Target, a thioesterase from Cyanophyceae: MRETWFIYPVQVYPQDTDYAGVAWHGSYIHWLERARVAWLQGRGLNFSDLVAAGCDLPVVDVAIRYYKPIFLGEEILVKARPRPRQGVRLVWDYELTRQAERVCTATVALAPLERSTGKLYRRLPDLLAQVLDA

Starting binder, a 122-residue nanobody (VHH): EVQLVESGGGLVQPGRSLTLSCAASGFISSLSGMGWYRQAPGKQRELVALIAADYINYADSVKGRFTISRDNAKNSIYLQMNSLRPEDTALYYCAKLIRVFTDPERSRADYWGQGTQVTVSS

Backbone model:
Amino acid sequence: MRETWFIYPVQVYPQDTDYAGVAWHGSYIHWLERARVAWLQGRGLNFSDLVAAGCDLPVVDVAIRYYKPIFLGEEILVKARPRPRQGVRLVWDYELTRQAERVCTATVALAPLERSTGKLYRRLPDLLAQVLDA
Amino acid sequence: EVQLVESGGGLVQPGRSLTLSCAASGFISSLSGMGWYRQAPGKQRELVALIAADYINYADSVKGRFTISRDNAKNSIYLQMNSLRPEDTALYYCAKLIRVFTDPERSRADYWGQGTQVTVSS
């Protein structure tokens, strides 16, 4: 089955690694976020508009599987795609590769909240729906 | 600002080879998506090959015959075209991509060269 992925290349810098030059687990979360943000911005999402609308977009679940270590100076591909939407929950799948070899997989879920009430939206705000459902 | 200059086009007989070159005048990161597109008379411009870091993809019509490569030191990409056919006749463009997807029809380019003509005929 052929799947469409957004390709977000990343180079591993010293700040991404521990003393031994191995990427630490927090760097993966940062790379996942950068790819997701780039995808959303490429679809026309302006994050200042989310803020102005009082829409918070917290991450509520992160699952990461590490198959191989990633080292300082390497170039990796963060492949990212949103799952088809089920209600207001936003779920993203990721596959990280190095020279076509899978080194990590991940899933991230976000739950849009109305800032003023702290409650989940009953319907996805139009701002997000236009980007995600198009 | 990026300027892209293609070279290496020409008239060749079927079965022969050509190498296209594209030199960029602005900074192009090794992570940036670059590609070759072509447009035959009366047809839409189509992706031929793209490269982004270590990711490479080809149009089905050229897979196995064309090879894209990149020389970061020369700020250039190349297209080696082997076993050329009359249907490869087109104006070939170098492009910088702004979005890269595994489905090449979803990828988008924002900078283009002027093109170099490739004509394959007896």

The site comprises the target's N-terminal segment from E3 to Q11, strand residues around L77, a helix carrying W39, G42 and R43, and a loop at Q99. In the starting design, binder CDR3 runs along the N-terminal segment, CDR1 meets target P9 to Q11 and E75, and CDR2 meets target L77 and Q99. Numbering is sequential along each chain and follows no antibody scheme. Every structure and binding outcome here is computed rather than measured. Each trial alters the best design so far, called the incumbent, and is compared with it.

Trial 1 makes the CDR3 change R106S, and its predicted effect on binding is unfavorable. Binder R106 rests against target T4, which serine only grazes. The change also removes a positive charge from near target R43, but the lost packing apparently outweighs that relief. The starting design stays.

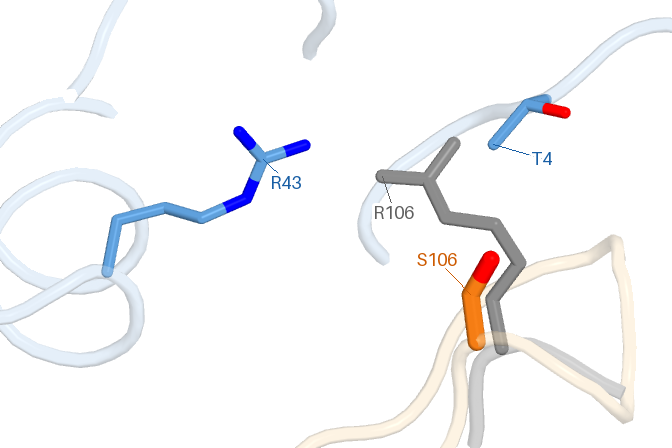
R106S beside target T4 and R43, with the old side chain in gray, the new one in orange and target residues in blue. Throughout, dashed lines are the polar contacts of just the one model drawn; a bond that most other predictions lack is treated as absent in the text.

Trial 2 tests F101V, and predicted binding stays about the same. Binder F101 lies against target T4, F6 and W39, whereas valine keeps T4 and F6 and trades W39 for W5. Other contacts rearrange, and binder S30 loses its hydrogen bond to target E75. A smaller hydrophobic residue seems tolerable in this setting, but it is not adopted.

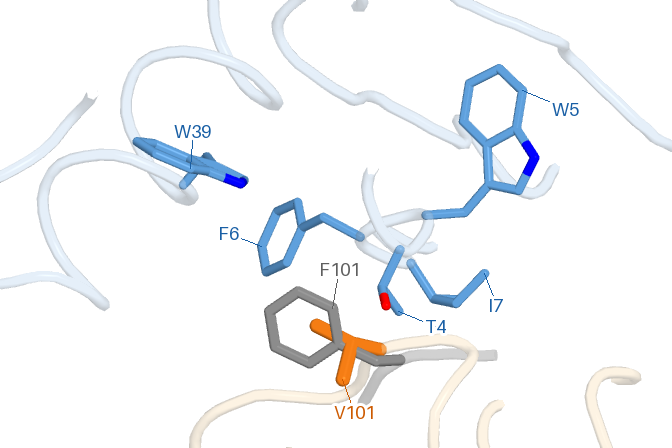
F101V with target T4, W5, F6, I7 and W39.

In trial 3, the model says R99G leaves the interface about as strong as before. Binder R99 contacts target F6 and G42, while glycine only brushes F6 and I7. The pose shifts, so that binder A53 settles against target E75 and L77 as binder L31 and Y55 lose those contacts. Gains and losses may cancel, and the incumbent stands.

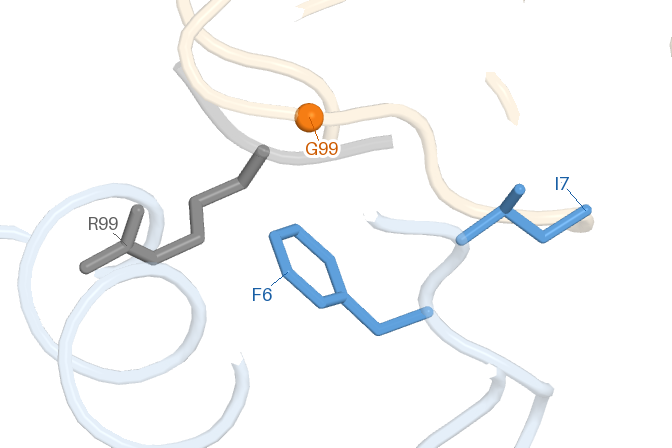
R99G near target F6 and I7, with the old binder laid onto the new pose.

Trial 4 introduces S32D in CDR1, a predicted improvement over the incumbent. Neither serine nor aspartate holds a steady contact with the target, so the contacts do not explain the gain. S32D is carried forward.

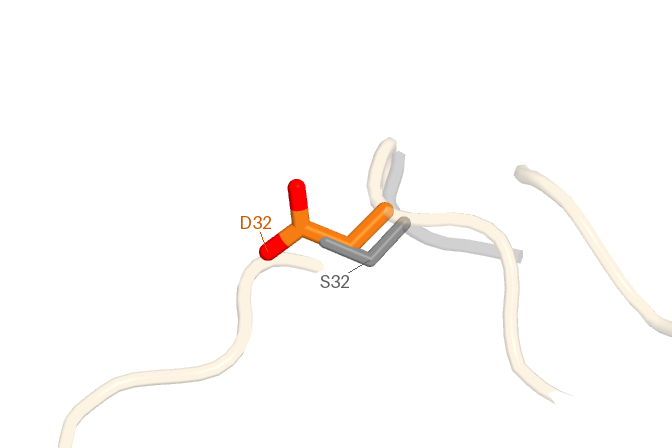
S32D, with no target residue close enough to be drawn.

For trial 5, the modeled complex suggests that V100K greatly loosens binding. Binder V100 sits against target I7, and their backbones share a hydrogen bond. With lysine, the binder cannot be placed reliably. A compact, β-branched residue probably suits this strand-like pairing beside a hydrophobic partner better than a long, charged one. V100 is retained.

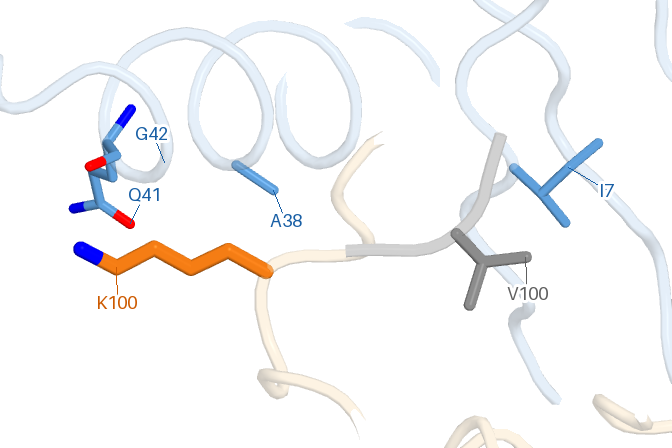
V100K laid onto the earlier design's pose, near target I7, A38, Q41 and G42.

Under Y55M, in trial 6, predicted affinity falls sharply. Binder Y55, in CDR2, spans target I7 and L77, but methionine reaches only I7. The broad ring likely covers this hydrophobic patch better than a flexible chain. The L77 contact also disappears in trial 3 at no net cost, perhaps because binder A53 takes it over there. Y55 stays.

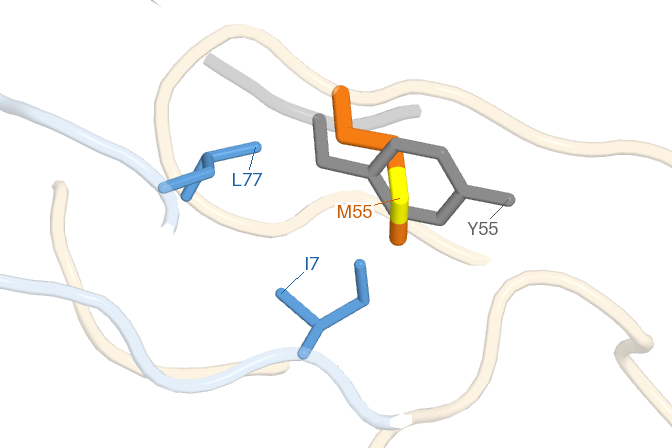
Y55M with target I7 and L77.

Trial 7 combines T102R and D103N, with a strongly unfavorable effect on predicted binding. Binder T102 hydrogen-bonds to the backbone of target E3 and W5, pairs its own backbone with W5, and lies against W5 and I7. Binder D103 only skims target T4. The variant has no dependable pose. Bulky arginine may disrupt the threonine's network, but the two changes are not separated, and both are dropped.

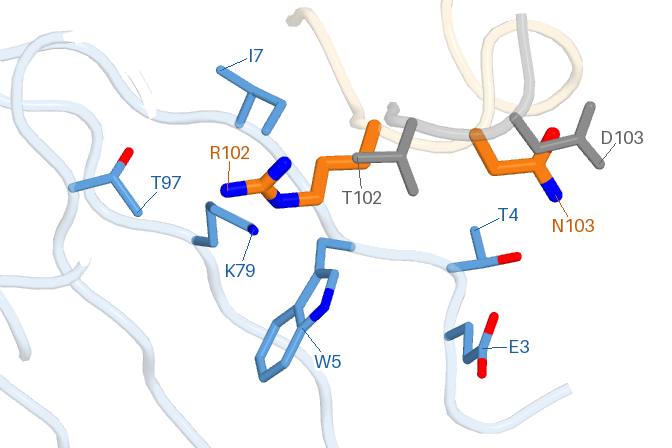
T102R and D103N laid onto the earlier design's pose, near target E3, T4, W5, I7 and K79.

Trial 8 pairs A52V with T102E, and predicted binding goes up. Binder A52 scarcely reaches target P9 and L77, while the larger valine fits against P9. Binder E102 gives up the threonine's side-chain hydrogen bonds, keeps the backbone pairing and the packing with target W5 and I7, and adds a salt bridge to target K79. Nearby, the backbone of binder D103 gains a hydrogen bond to target T4, and binder R106 forms a salt bridge with target E3. Either change could drive the gain, and both enter the incumbent.

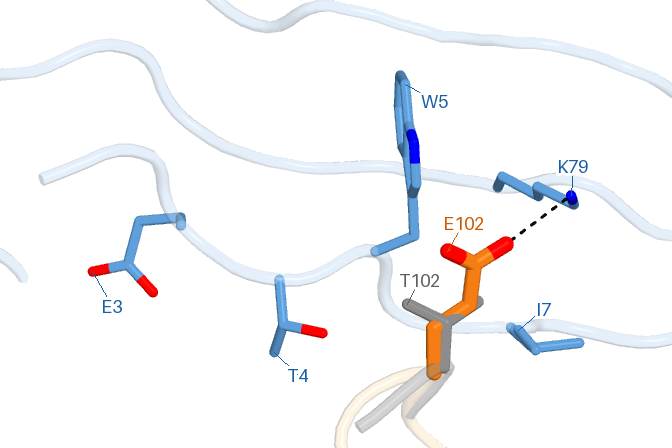
T102E with target E3, T4, W5, I7 and K79.

In trial 9, the model finds that D103S leaves the strength of the interface essentially unchanged. Serine preserves the aspartate's packing and backbone hydrogen bond with target T4 and adds a side-chain hydrogen bond to it. The extra bond brings no evident benefit, possibly because it merely replaces one to water. D103 remains.

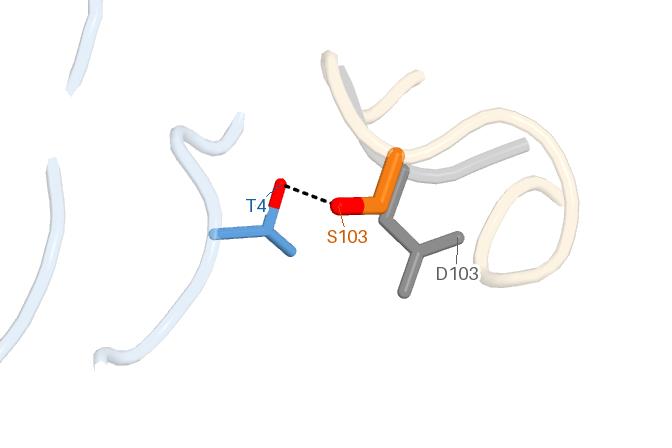
D103S beside target T4.

Trial 10 applies R99G and E102D together, a large predicted step backward from the incumbent. Glycine loses the arginine's contact with target G42 and hardly reaches F6. Aspartate keeps the backbone pairing with target W5 but loses the glutamate's I7 contact and K79 salt bridge. The bonds from binder D103 to target T4 and from binder R106 to target E3 also vanish. This trial alone cannot apportion the loss, and neither change is kept.

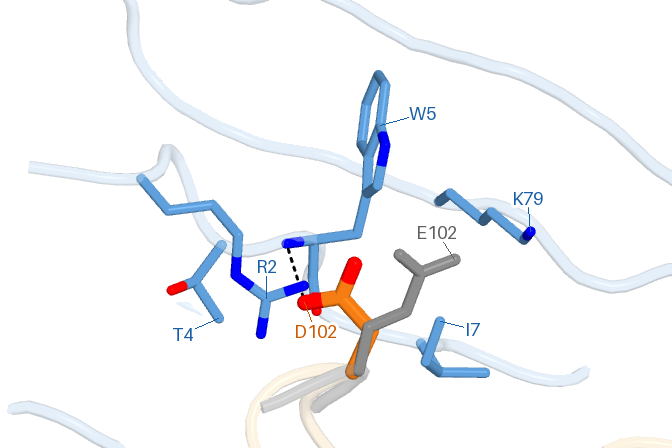
E102D with target R2, T4, W5, I7 and K79.

Trial 11 takes E102D alone, and the modeled complex points to looser binding. Aspartate adds a hydrogen bond to the backbone of target W5 but again forfeits I7 and K79. Since the charge is the same, glutamate's extra reach appears to matter, and E102 stays. The loss is milder than in trial 10, suggesting that R99G has a cost in that combination despite being neutral earlier.

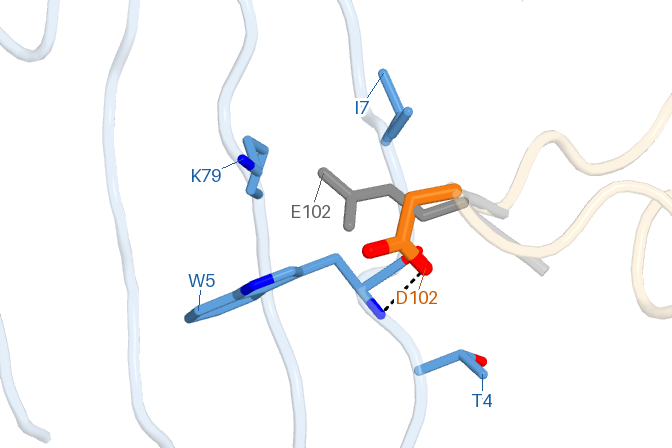
E102D with target T4, W5, I7 and K79.

With R99E, in trial 12, computed affinity moves upward. Glutamate still lies against target F6, and although it lacks the arginine's contact with G42, it forms a salt bridge with target R43. Reversing the charge plausibly suits this basic part of the helix, even though binder R108 now also sits near R43. R99E joins the incumbent.

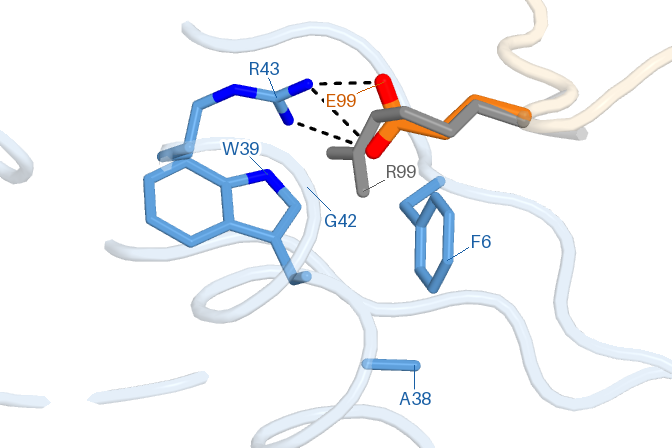
R99E with target F6, A38, W39, G42 and R43.

Trial 13 makes the change D103Y, whose predicted effect on binding is unfavorable. Tyrosine has the same packing and backbone hydrogen bond with target T4 as aspartate, and binder E99 gains a contact with target G42. These contacts do not account for the decline. The change is discarded.

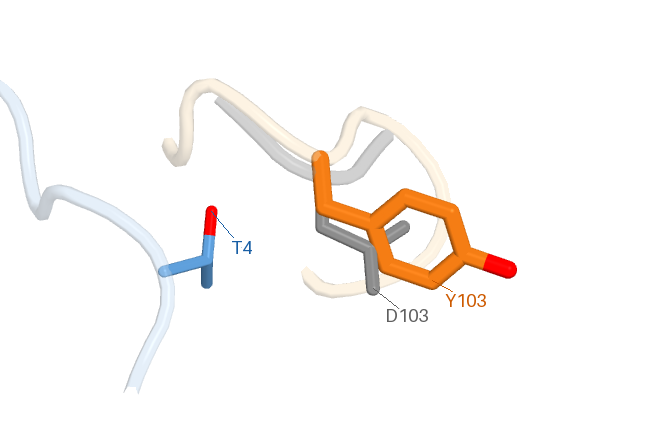
D103Y beside target T4.

Trial 14 joins S30Y with F101V, and predicted binding drops steeply. Binder Y30 keeps the serine's hydrogen bond to target E75 and also presses against it. Binder V101 touches target T4 and W5 but loses both F6 and W39. Binder L31 parts from target E75, and binder D54 leaves target Q99 and lies near the like-charged E75. Because F101V alone is neutral in trial 2, the cause may be S30Y, the combination or the altered background. The incumbent is unchanged.

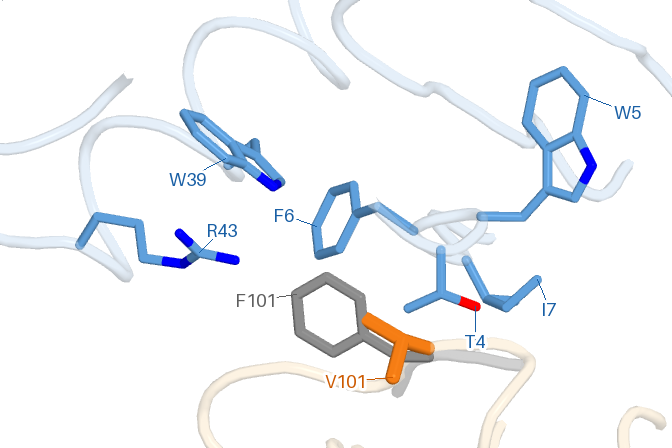
F101V with target T4, W5, F6, I7, W39 and R43.

In trial 15, the model says E99T with R108G greatly weakens the interface. Threonine keeps the contact with target F6 but cannot form the salt bridge to R43. Glycine removes binder R108's positive charge from beside target R43 and makes no lasting contact. The lost salt bridge is a likely contributor, although glycine may also make the loop more flexible, and neither change is isolated. Both are rejected.

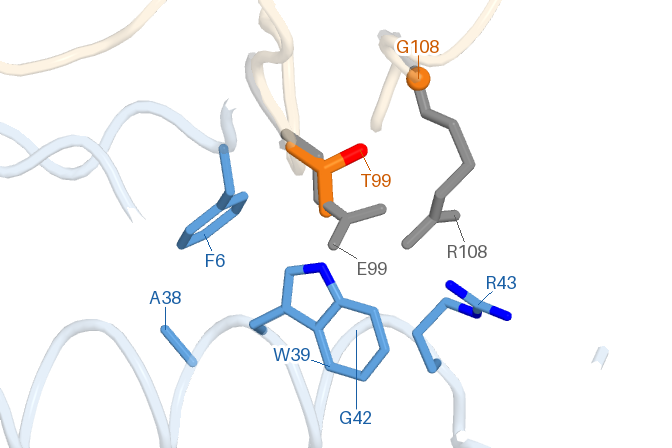
E99T and R108G with target F6, A38, W39, G42 and R43.

The best design overall is the one from trial 12, carrying S32D, A52V, R99E and T102E. It is predicted to bind far better than the starting design, and its interface is modeled with confidence.

Final sequence: EVQLVESGGGLVQPGRSLTLSCAASGFISSLDGMGWYRQAPGKQRELVALIVADYINYADSVKGRFTISRDNAKNSIYLQMNSLRPEDTALYYCAKLIEVFEDPERSRADYWGQGTQVTVSS

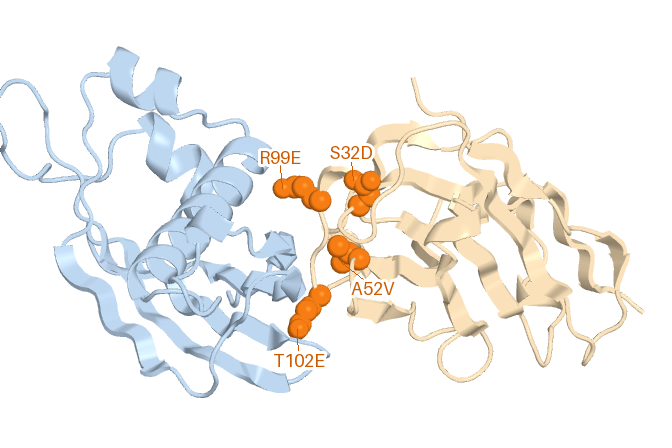
The whole final complex, with the target in pale blue, the binder in pale orange and the side chains that differ from the start as orange spheres.

Against this target, the predictions favor a CDR3 whose backbone pairs with target I7 and W5 through binder positions 100 and 102, with a compact hydrophobic residue such as valine at 100. They favor glutamate at binder 102, long enough to reach target K79, and at binder 99, facing target R43. Hydrophobic packing surrounds this core: binder Y55 covers target I7 and L77, binder L31 and V52 meet target P9, and binder F101 meets target F6 and W39, though valine is tolerated at 101 in the starting design. Arginine is preferred to serine at binder 106, against target T4, and aspartate to serine at binder 32, for no visible reason.

The predictions disfavor lysine at binder 100, methionine at 55, the shorter acid at 102 and tyrosine at 103, as well as the pairs T102R with D103N, S30Y with F101V, and E99T with R108G. Neither adding a hydrogen bond nor removing a like charge is enough to ensure a predicted gain.